Mutations in a minibinder against a bacterial thioredoxin-like fold domain-containing protein

The binder covered a surface formed by a helical stretch and neighbouring loops of a bacterial thioredoxin-like fold domain-containing protein. The helix carried aliphatic and acidic side chains, while the loops presented small polar residues, exposed backbone and several hydrophobic groups.

Target sequence: MNIEIFSSPGCGKCGHAKEALRKLADDLNNKLGDDKIHWREVDILEEIDHAVELGVMSTPSIAIDGELIFTSLPSAQKLRTELESRLERDGNNLSDAGSTT

Starting binder sequence: SHHLRAFLEVIRRAKRVLPHAAPAFDFIGEQAAEVAGNLELLIDYLRFFRRWLERQGRLHPEVAGEVEELKEMLDEIIASAEEDHNN

Predicted starting complex, target first:
Amino acid sequence: MNIEIFSSPGCGKCGHAKEALRKLADDLNNKLGDDKIHWREVDILEEIDHAVELGVMSTPSIAIDGELIFTSLPSAQKLRTELESRLERDGNNLSDAGSTT
Amino acid sequence: SHHLRAFLEVIRRAKRVLPHAAPAFDFIGEQAAEVAGNLELLIDYLRFFRRWLERQGRLHPEVAGEVEELKEMLDEIIASAEEDHNN
């Protein structure tokens, strides 16, 4: 699973969004015992064509496997639910993995 | 700066052409205002918006003519800003 978080110069929410994604990706990869989730930050001004072709017009935005999924910062739970759903569709077993609070 | 004011005018017109995207256009205007003291970054935002409008003209043929007019306005601003940046 490849996740791209889109940022821009002057984006006040992008730092918080990256931290939330980093923590979630680390937690899920630890539960899986494998580096299934890869993520990177994309500056929309450094990669204009890439950002535009995905339909990015605001930051932060999140694309998963080349598809724009969030056009604003989602809640941590909404982001977790989306990633877990995609991992399960890909054949990963999260239903037995550490149910936590 | 006169470049930022010209850009904001293009954004205002774009909201009438593509009203469903108005919040995204307001975002771009706010980001451009934040960086307007840096002409290089302002040119990058102008190019980003021009490229985004180009995609919209492909997706929405019914407004392609209006999109082309907005792109021409952006091209004039970009050319003027590049000249001032290099001088």

The 87-residue binder faced this surface with its second and third helices. All structures and binding outcomes were computational predictions, and none was measured. Each variant was made from, and compared with, the best design up to that point, called the reference.

1. I28F, in helix 2, ranked about level with the starting design. Binder Ile28 had no consistent contact with the target, and the larger phenylalanine only grazed target Met57. The mutation was not kept.

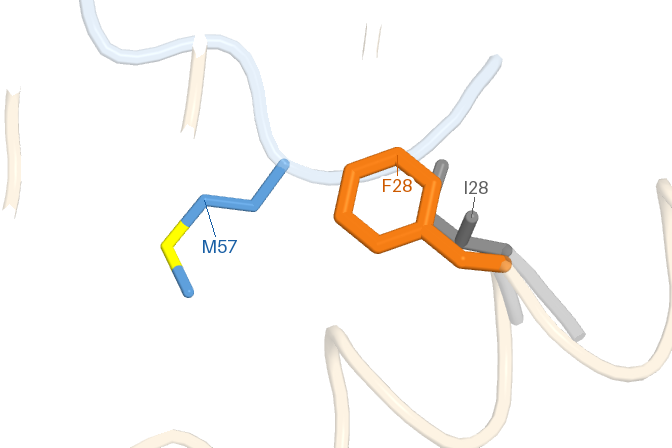
I28F beside target Met57, with the old side chain in gray, the new one in orange and the target residue in blue. Only one of the repeated predictions is pictured each time, with dashes for its possible hydrogen bonds; the discussion ignores those that don't recur across predictions.

2. F48I, in helix 3, ranked far worse and was dropped. Binder Phe48 had rested on a hydrophobic patch of target Ile44, Leu45, Ile48 and Val52, whereas the variant could not be placed reliably on the target. Isoleucine, which branches close to the backbone, may have been the wrong shape for this patch.

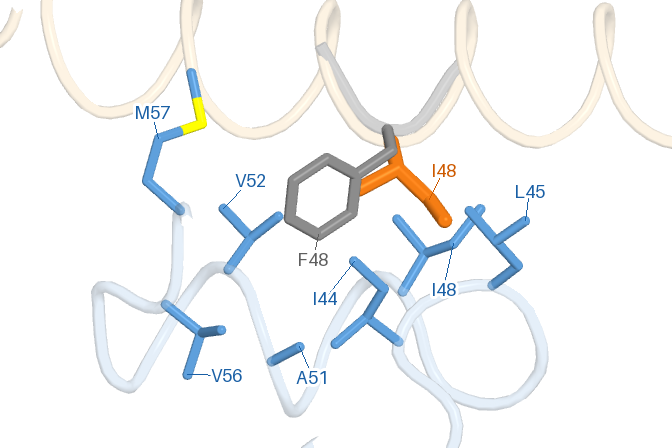
F48I overlaid on the reference pose, with target Ile44, Leu45, Ile48 and Val52.

3. Q31N, in helix 2, left the ranking essentially unchanged and was not kept. Binder Gln31 had brushed the target loop from Ser8 to Cys11. The shorter asparagine preserved the amide group and light contact with target Ser8 and Pro9.

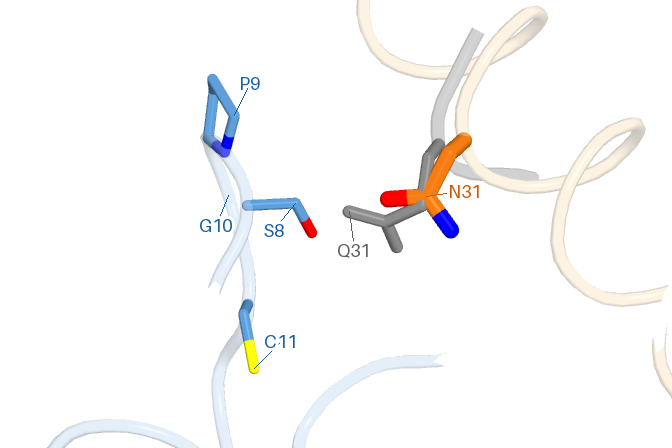
Q31N with target Ser8, Pro9, Gly10 and Cys11.

4. Q31T came out behind in the prediction and was discarded. Threonine lost the glutamine's light contact with the target loop, and binder Phe48 no longer met target Ile48. A short, branched side chain probably reached this loop less well than either amide.

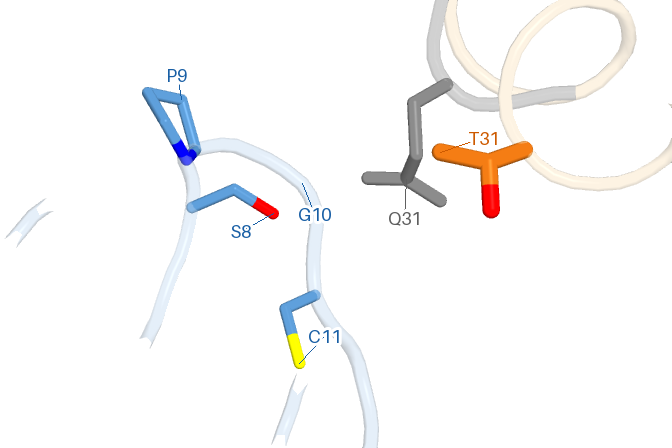
Q31T with target Ser8, Pro9, Gly10 and Cys11.

5. F27I in helix 2, combined with F48L in helix 3, ranked far worse, and neither was kept. Binder Phe27 had lain against target Ser58 and Thr59, and binder Phe48 against the hydrophobic patch. With both rings replaced, no dependable pose emerged, and this variant alone could not apportion the loss.

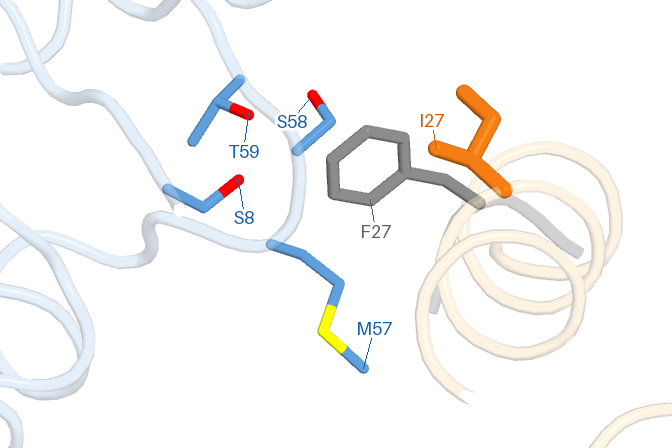
F27I overlaid on the reference pose, with target Ser8, Met57, Ser58 and Thr59.

6. Y45R, in helix 3, fell far behind the reference and was dropped. Binder Tyr45 had hydrogen-bonded to target Ser8 and the backbone of target Pro9 while leaning on target Leu45. The variant's placement was uncertain. A flexible, charged arginine presumably could not replace a rigid ring that both packed and positioned a hydroxyl.

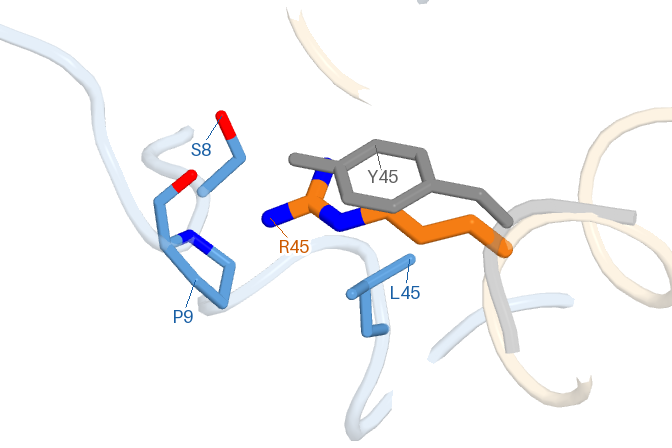
Y45R overlaid on the reference pose, with target Ser8, Pro9 and Leu45.

7. I28M made no clear difference to the ranking. Methionine reached target Met57, which binder Ile28 had not steadily contacted, but the added hydrophobic packing brought no evident benefit. The reference stayed the same.

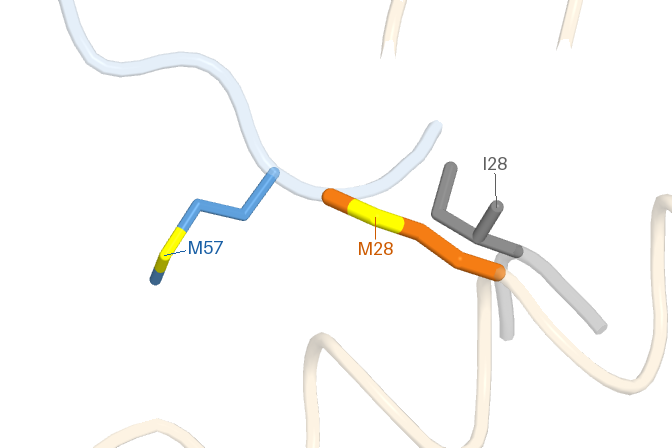
I28M beside target Met57.

8. R47T, in helix 3, ranked about the same and was not kept. Binder Arg47 had only skimmed target Ile48, while threonine settled against it. Neither the closer fit nor the lost charge appeared to matter much.

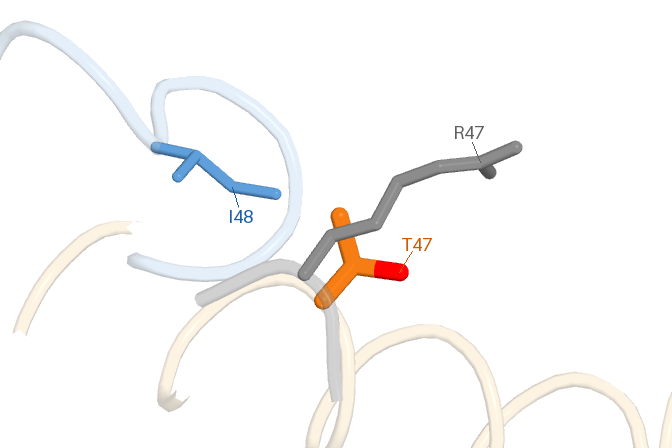
R47T beside target Ile48.

9. F25D in helix 2, together with D44I in helix 3, came out far behind and was discarded. Binder Asp44 had contacted target Leu45, binder Phe25 had no stable target contact, and the variant had no reliable pose. A charge at position 25 might have disturbed the binder's own fold, but neither mutation was tested alone.

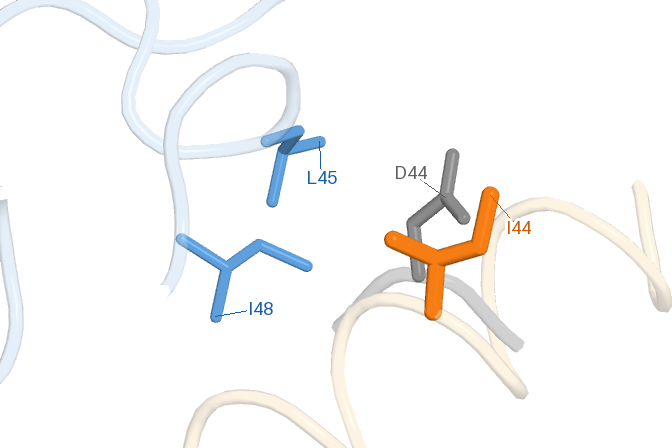
D44I with target Leu45 and Ile48.

10. E34N, in helix 2, ranked better and became the reference. Neither glutamate nor asparagine held a steady target contact in this comparison, so the contacts did not explain why the neutral amide was favored.

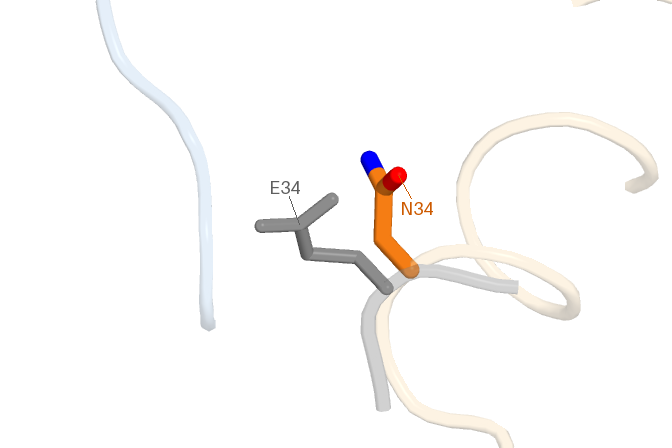
E34N, with no target residue near enough to be drawn.

11. R51K and R55F, both in helix 3, together ranked far worse than the new reference and were dropped. Like binder Arg51, lysine contacted target Ile48 and Val52 and paired with target Asp49, but it lacked the salt bridge to target Glu53. Binder Phe55 stayed against target Val52 but lost the arginine's hydrogen bond to that residue's backbone and its contact with target Glu53. Binder Arg58 also lost its salt bridge to that glutamate. Disruption of this polar network was a likely cause, though the mutations' shares were unresolved.

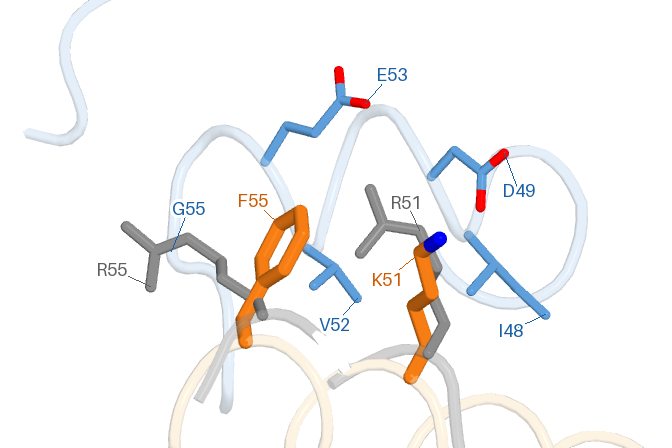
R51K and R55F with target Ile48, Asp49, Val52, Glu53 and Gly55.

12. F27N came out ahead in the prediction and was carried forward with E34N. Binder Phe27 had covered target Met57, Ser58 and Thr59, whereas asparagine stayed against the serine and hydrogen-bonded to the threonine's backbone. Binder Gln31 gained a hydrogen bond to target Ser8 and packing against target Gly10 and Cys11, although binder Tyr45 lost its bond to the backbone of target Pro9. The small amide seemed to suit the exposed backbone and may have let helix 2 sit closer to the loops.

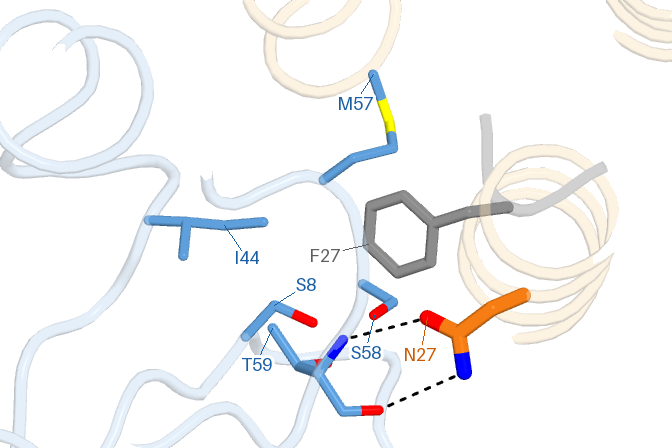
F27N with target Ser8, Ile44, Met57, Ser58 and Thr59.

13. D44A ranked on a par with the reference and was not kept. Alanine contacted target Leu45 as binder Asp44 had, suggesting that the carboxylate contributed little beside this nonpolar residue.

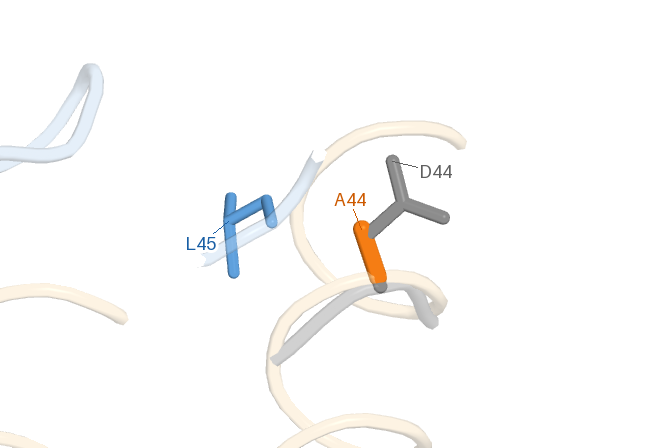
D44A beside target Leu45.

14. R51F ranked worse and was set aside. Phenylalanine lay against target Ile48, Asp49 and Val52, but could not form the salt bridges that binder Arg51 had made with target Asp49 and Glu53. Packing alone apparently did not satisfy this partly acidic helix.

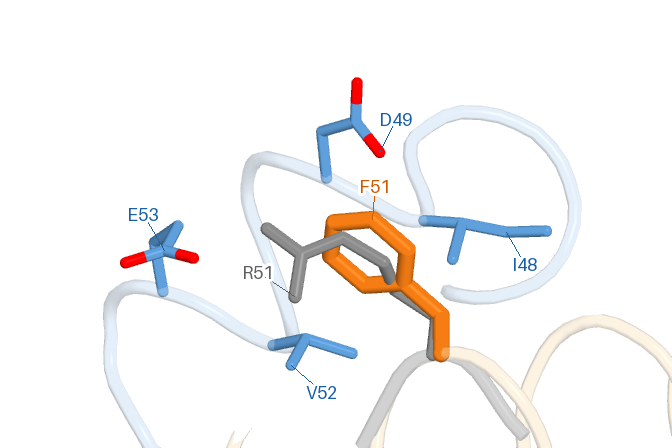
R51F with target Ile48, Asp49, Val52 and Glu53.

15. Q31T with V35I, both in helix 2, came out far behind, and neither was kept. Binder Gln31 had hydrogen-bonded to target Ser8 and Thr59 and packed against target Gly10 and Cys11, whereas threonine made only glancing contacts. Binder Ile35 sat more firmly on target Pro9 than valine had, but binder Tyr45 lost its packing and hydrogen bond with target Ser8 and its bond to the backbone of target Gly10. The result agreed with variant 4, although V35I may also have contributed.

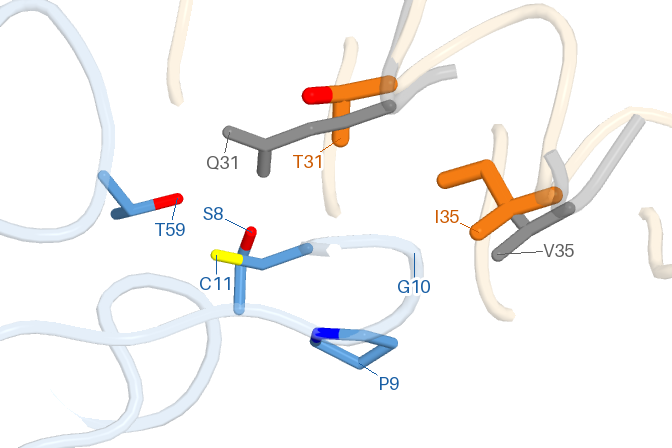
Q31T and V35I with target Ser8, Pro9, Gly10, Cys11 and Thr59.

16. With L41V, in helix 3, the ranking barely moved, and the reference stood. Valine preserved the leucine's packing against target Pro9. Binder Asn34, which by now contacted target Gly10, lost that contact at no evident cost.

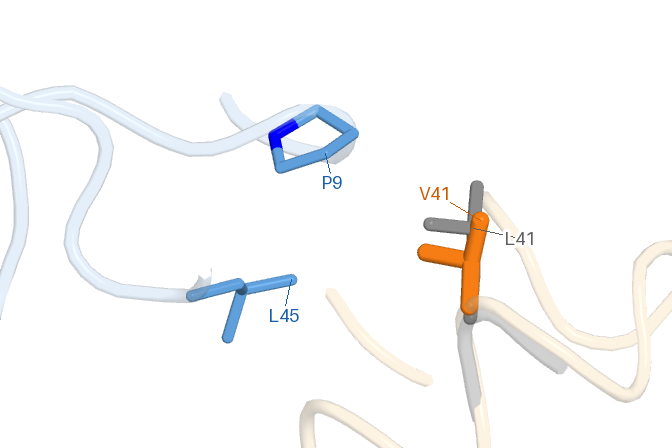
L41V with target Pro9 and Leu45.

17. Q31N in helix 2, paired with W52V in helix 3, ranked better, and both entered the reference. Binder Asn31 retained the glutamine's packing against target Gly10 and Cys11 and its hydrogen bond to target Thr59, but not the bond to target Ser8. Binder Trp52 had contacted target Val52 and Met57, while its replacement met only the methionine, as binder Ala21 and Gln56 now did too. Binder Tyr45 regained its bond to the backbone of target Pro9, giving up that to target Gly10 and its packing against target Ser8. Removing the bulky indole may have let the binder close around the methionine. However, W52V was never tested alone, and Q31N had been neutral only in an earlier background, so the gain was assigned to the pair.

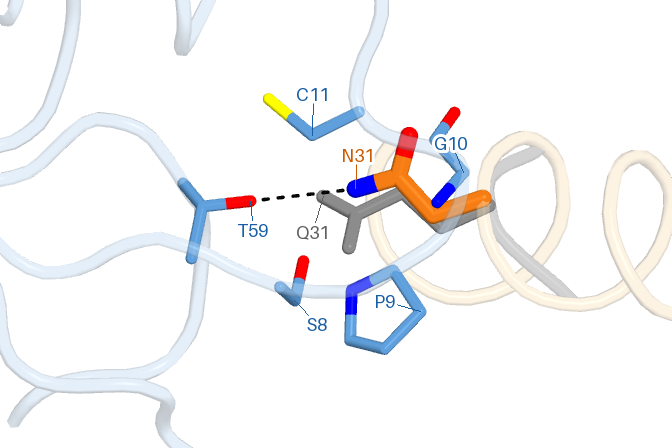
Q31N with target Ser8, Pro9, Gly10, Cys11 and Thr59.

18. Q56E, in helix 3, came out about even and was not kept. Glutamate lay against target Met57 as binder Gln56 had, so this contact probably depended more on shape than on charge.

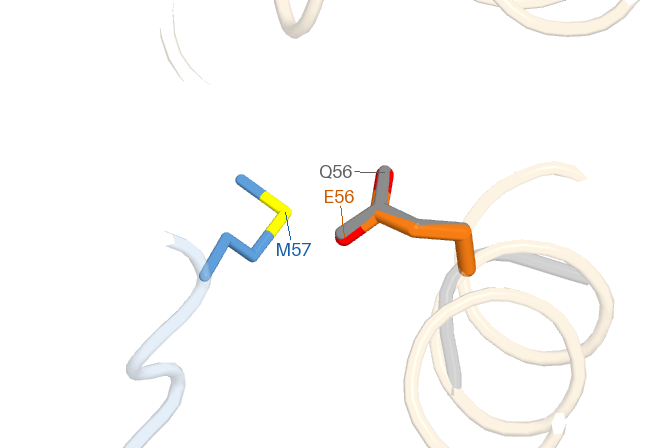
Q56E beside target Met57.

19. F48L ranked about the same as the reference, which kept its phenylalanine. Leucine maintained contact with target Ile44, Leu45 and Ile48 but not target Val52, and binder Asn31 gained a hydrogen bond to target Ser8. Leucine branches farther from the backbone than isoleucine and suits helices better, which might explain the contrast with variant 2. The result also cast suspicion on F27I in variant 5, although the background had changed since both earlier tests.

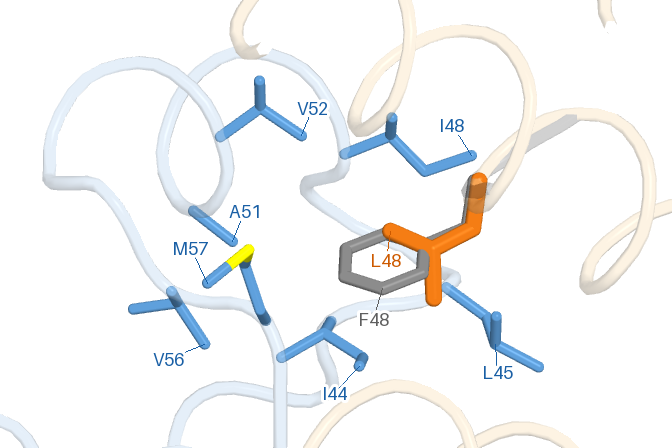
F48L with target Ile44, Leu45, Ile48 and Val52.

The best design overall was variant 17, which carried F27N, Q31N, E34N and W52V and ranked far better than the start, with a confidently predicted interface.

Final binder sequence: SHHLRAFLEVIRRAKRVLPHAAPAFDNIGENAANVAGNLELLIDYLRFFRRVLERQGRLHPEVAGEVEELKEMLDEIIASAEEDHNN

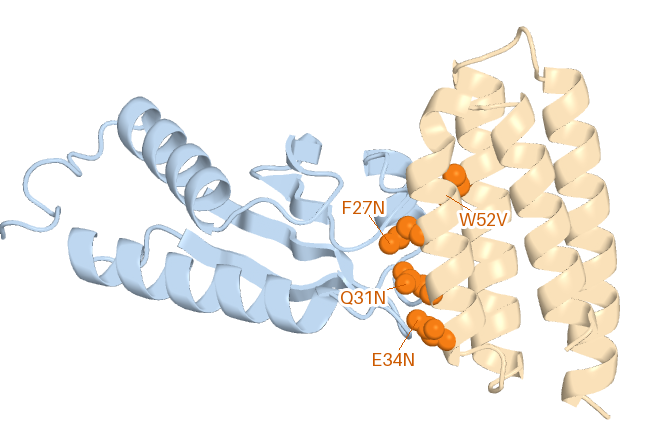
The final complex, with the target in pale blue, the binder in pale orange and side chains that differ from the start as orange spheres.

On binder helix 3, the predictions favored tyrosine at position 45 to hydrogen-bond with the target loop around Ser8 and Pro9, and phenylalanine at 48 to cover the hydrophobic patch, with leucine tolerated in the final background. They also favored keeping binder Arg51, Arg55 and Arg58 opposite target Asp49, Glu53 and the Val52 backbone. On helix 2, they favored neutral amides at positions 27, 31 and 34, alongside the target loops. Valine at binder position 52, against target Met57, was favored in combination with binder Asn31. Binder positions 28, 41, 44, 47 and 56 tolerated the single mutations tried. The predictions argued against arginine at binder position 45, isoleucine at 48, threonine at 31 and any loss of the salt bridges to the target helix, as well as the pairs F27I with F48L and F25D with D44I.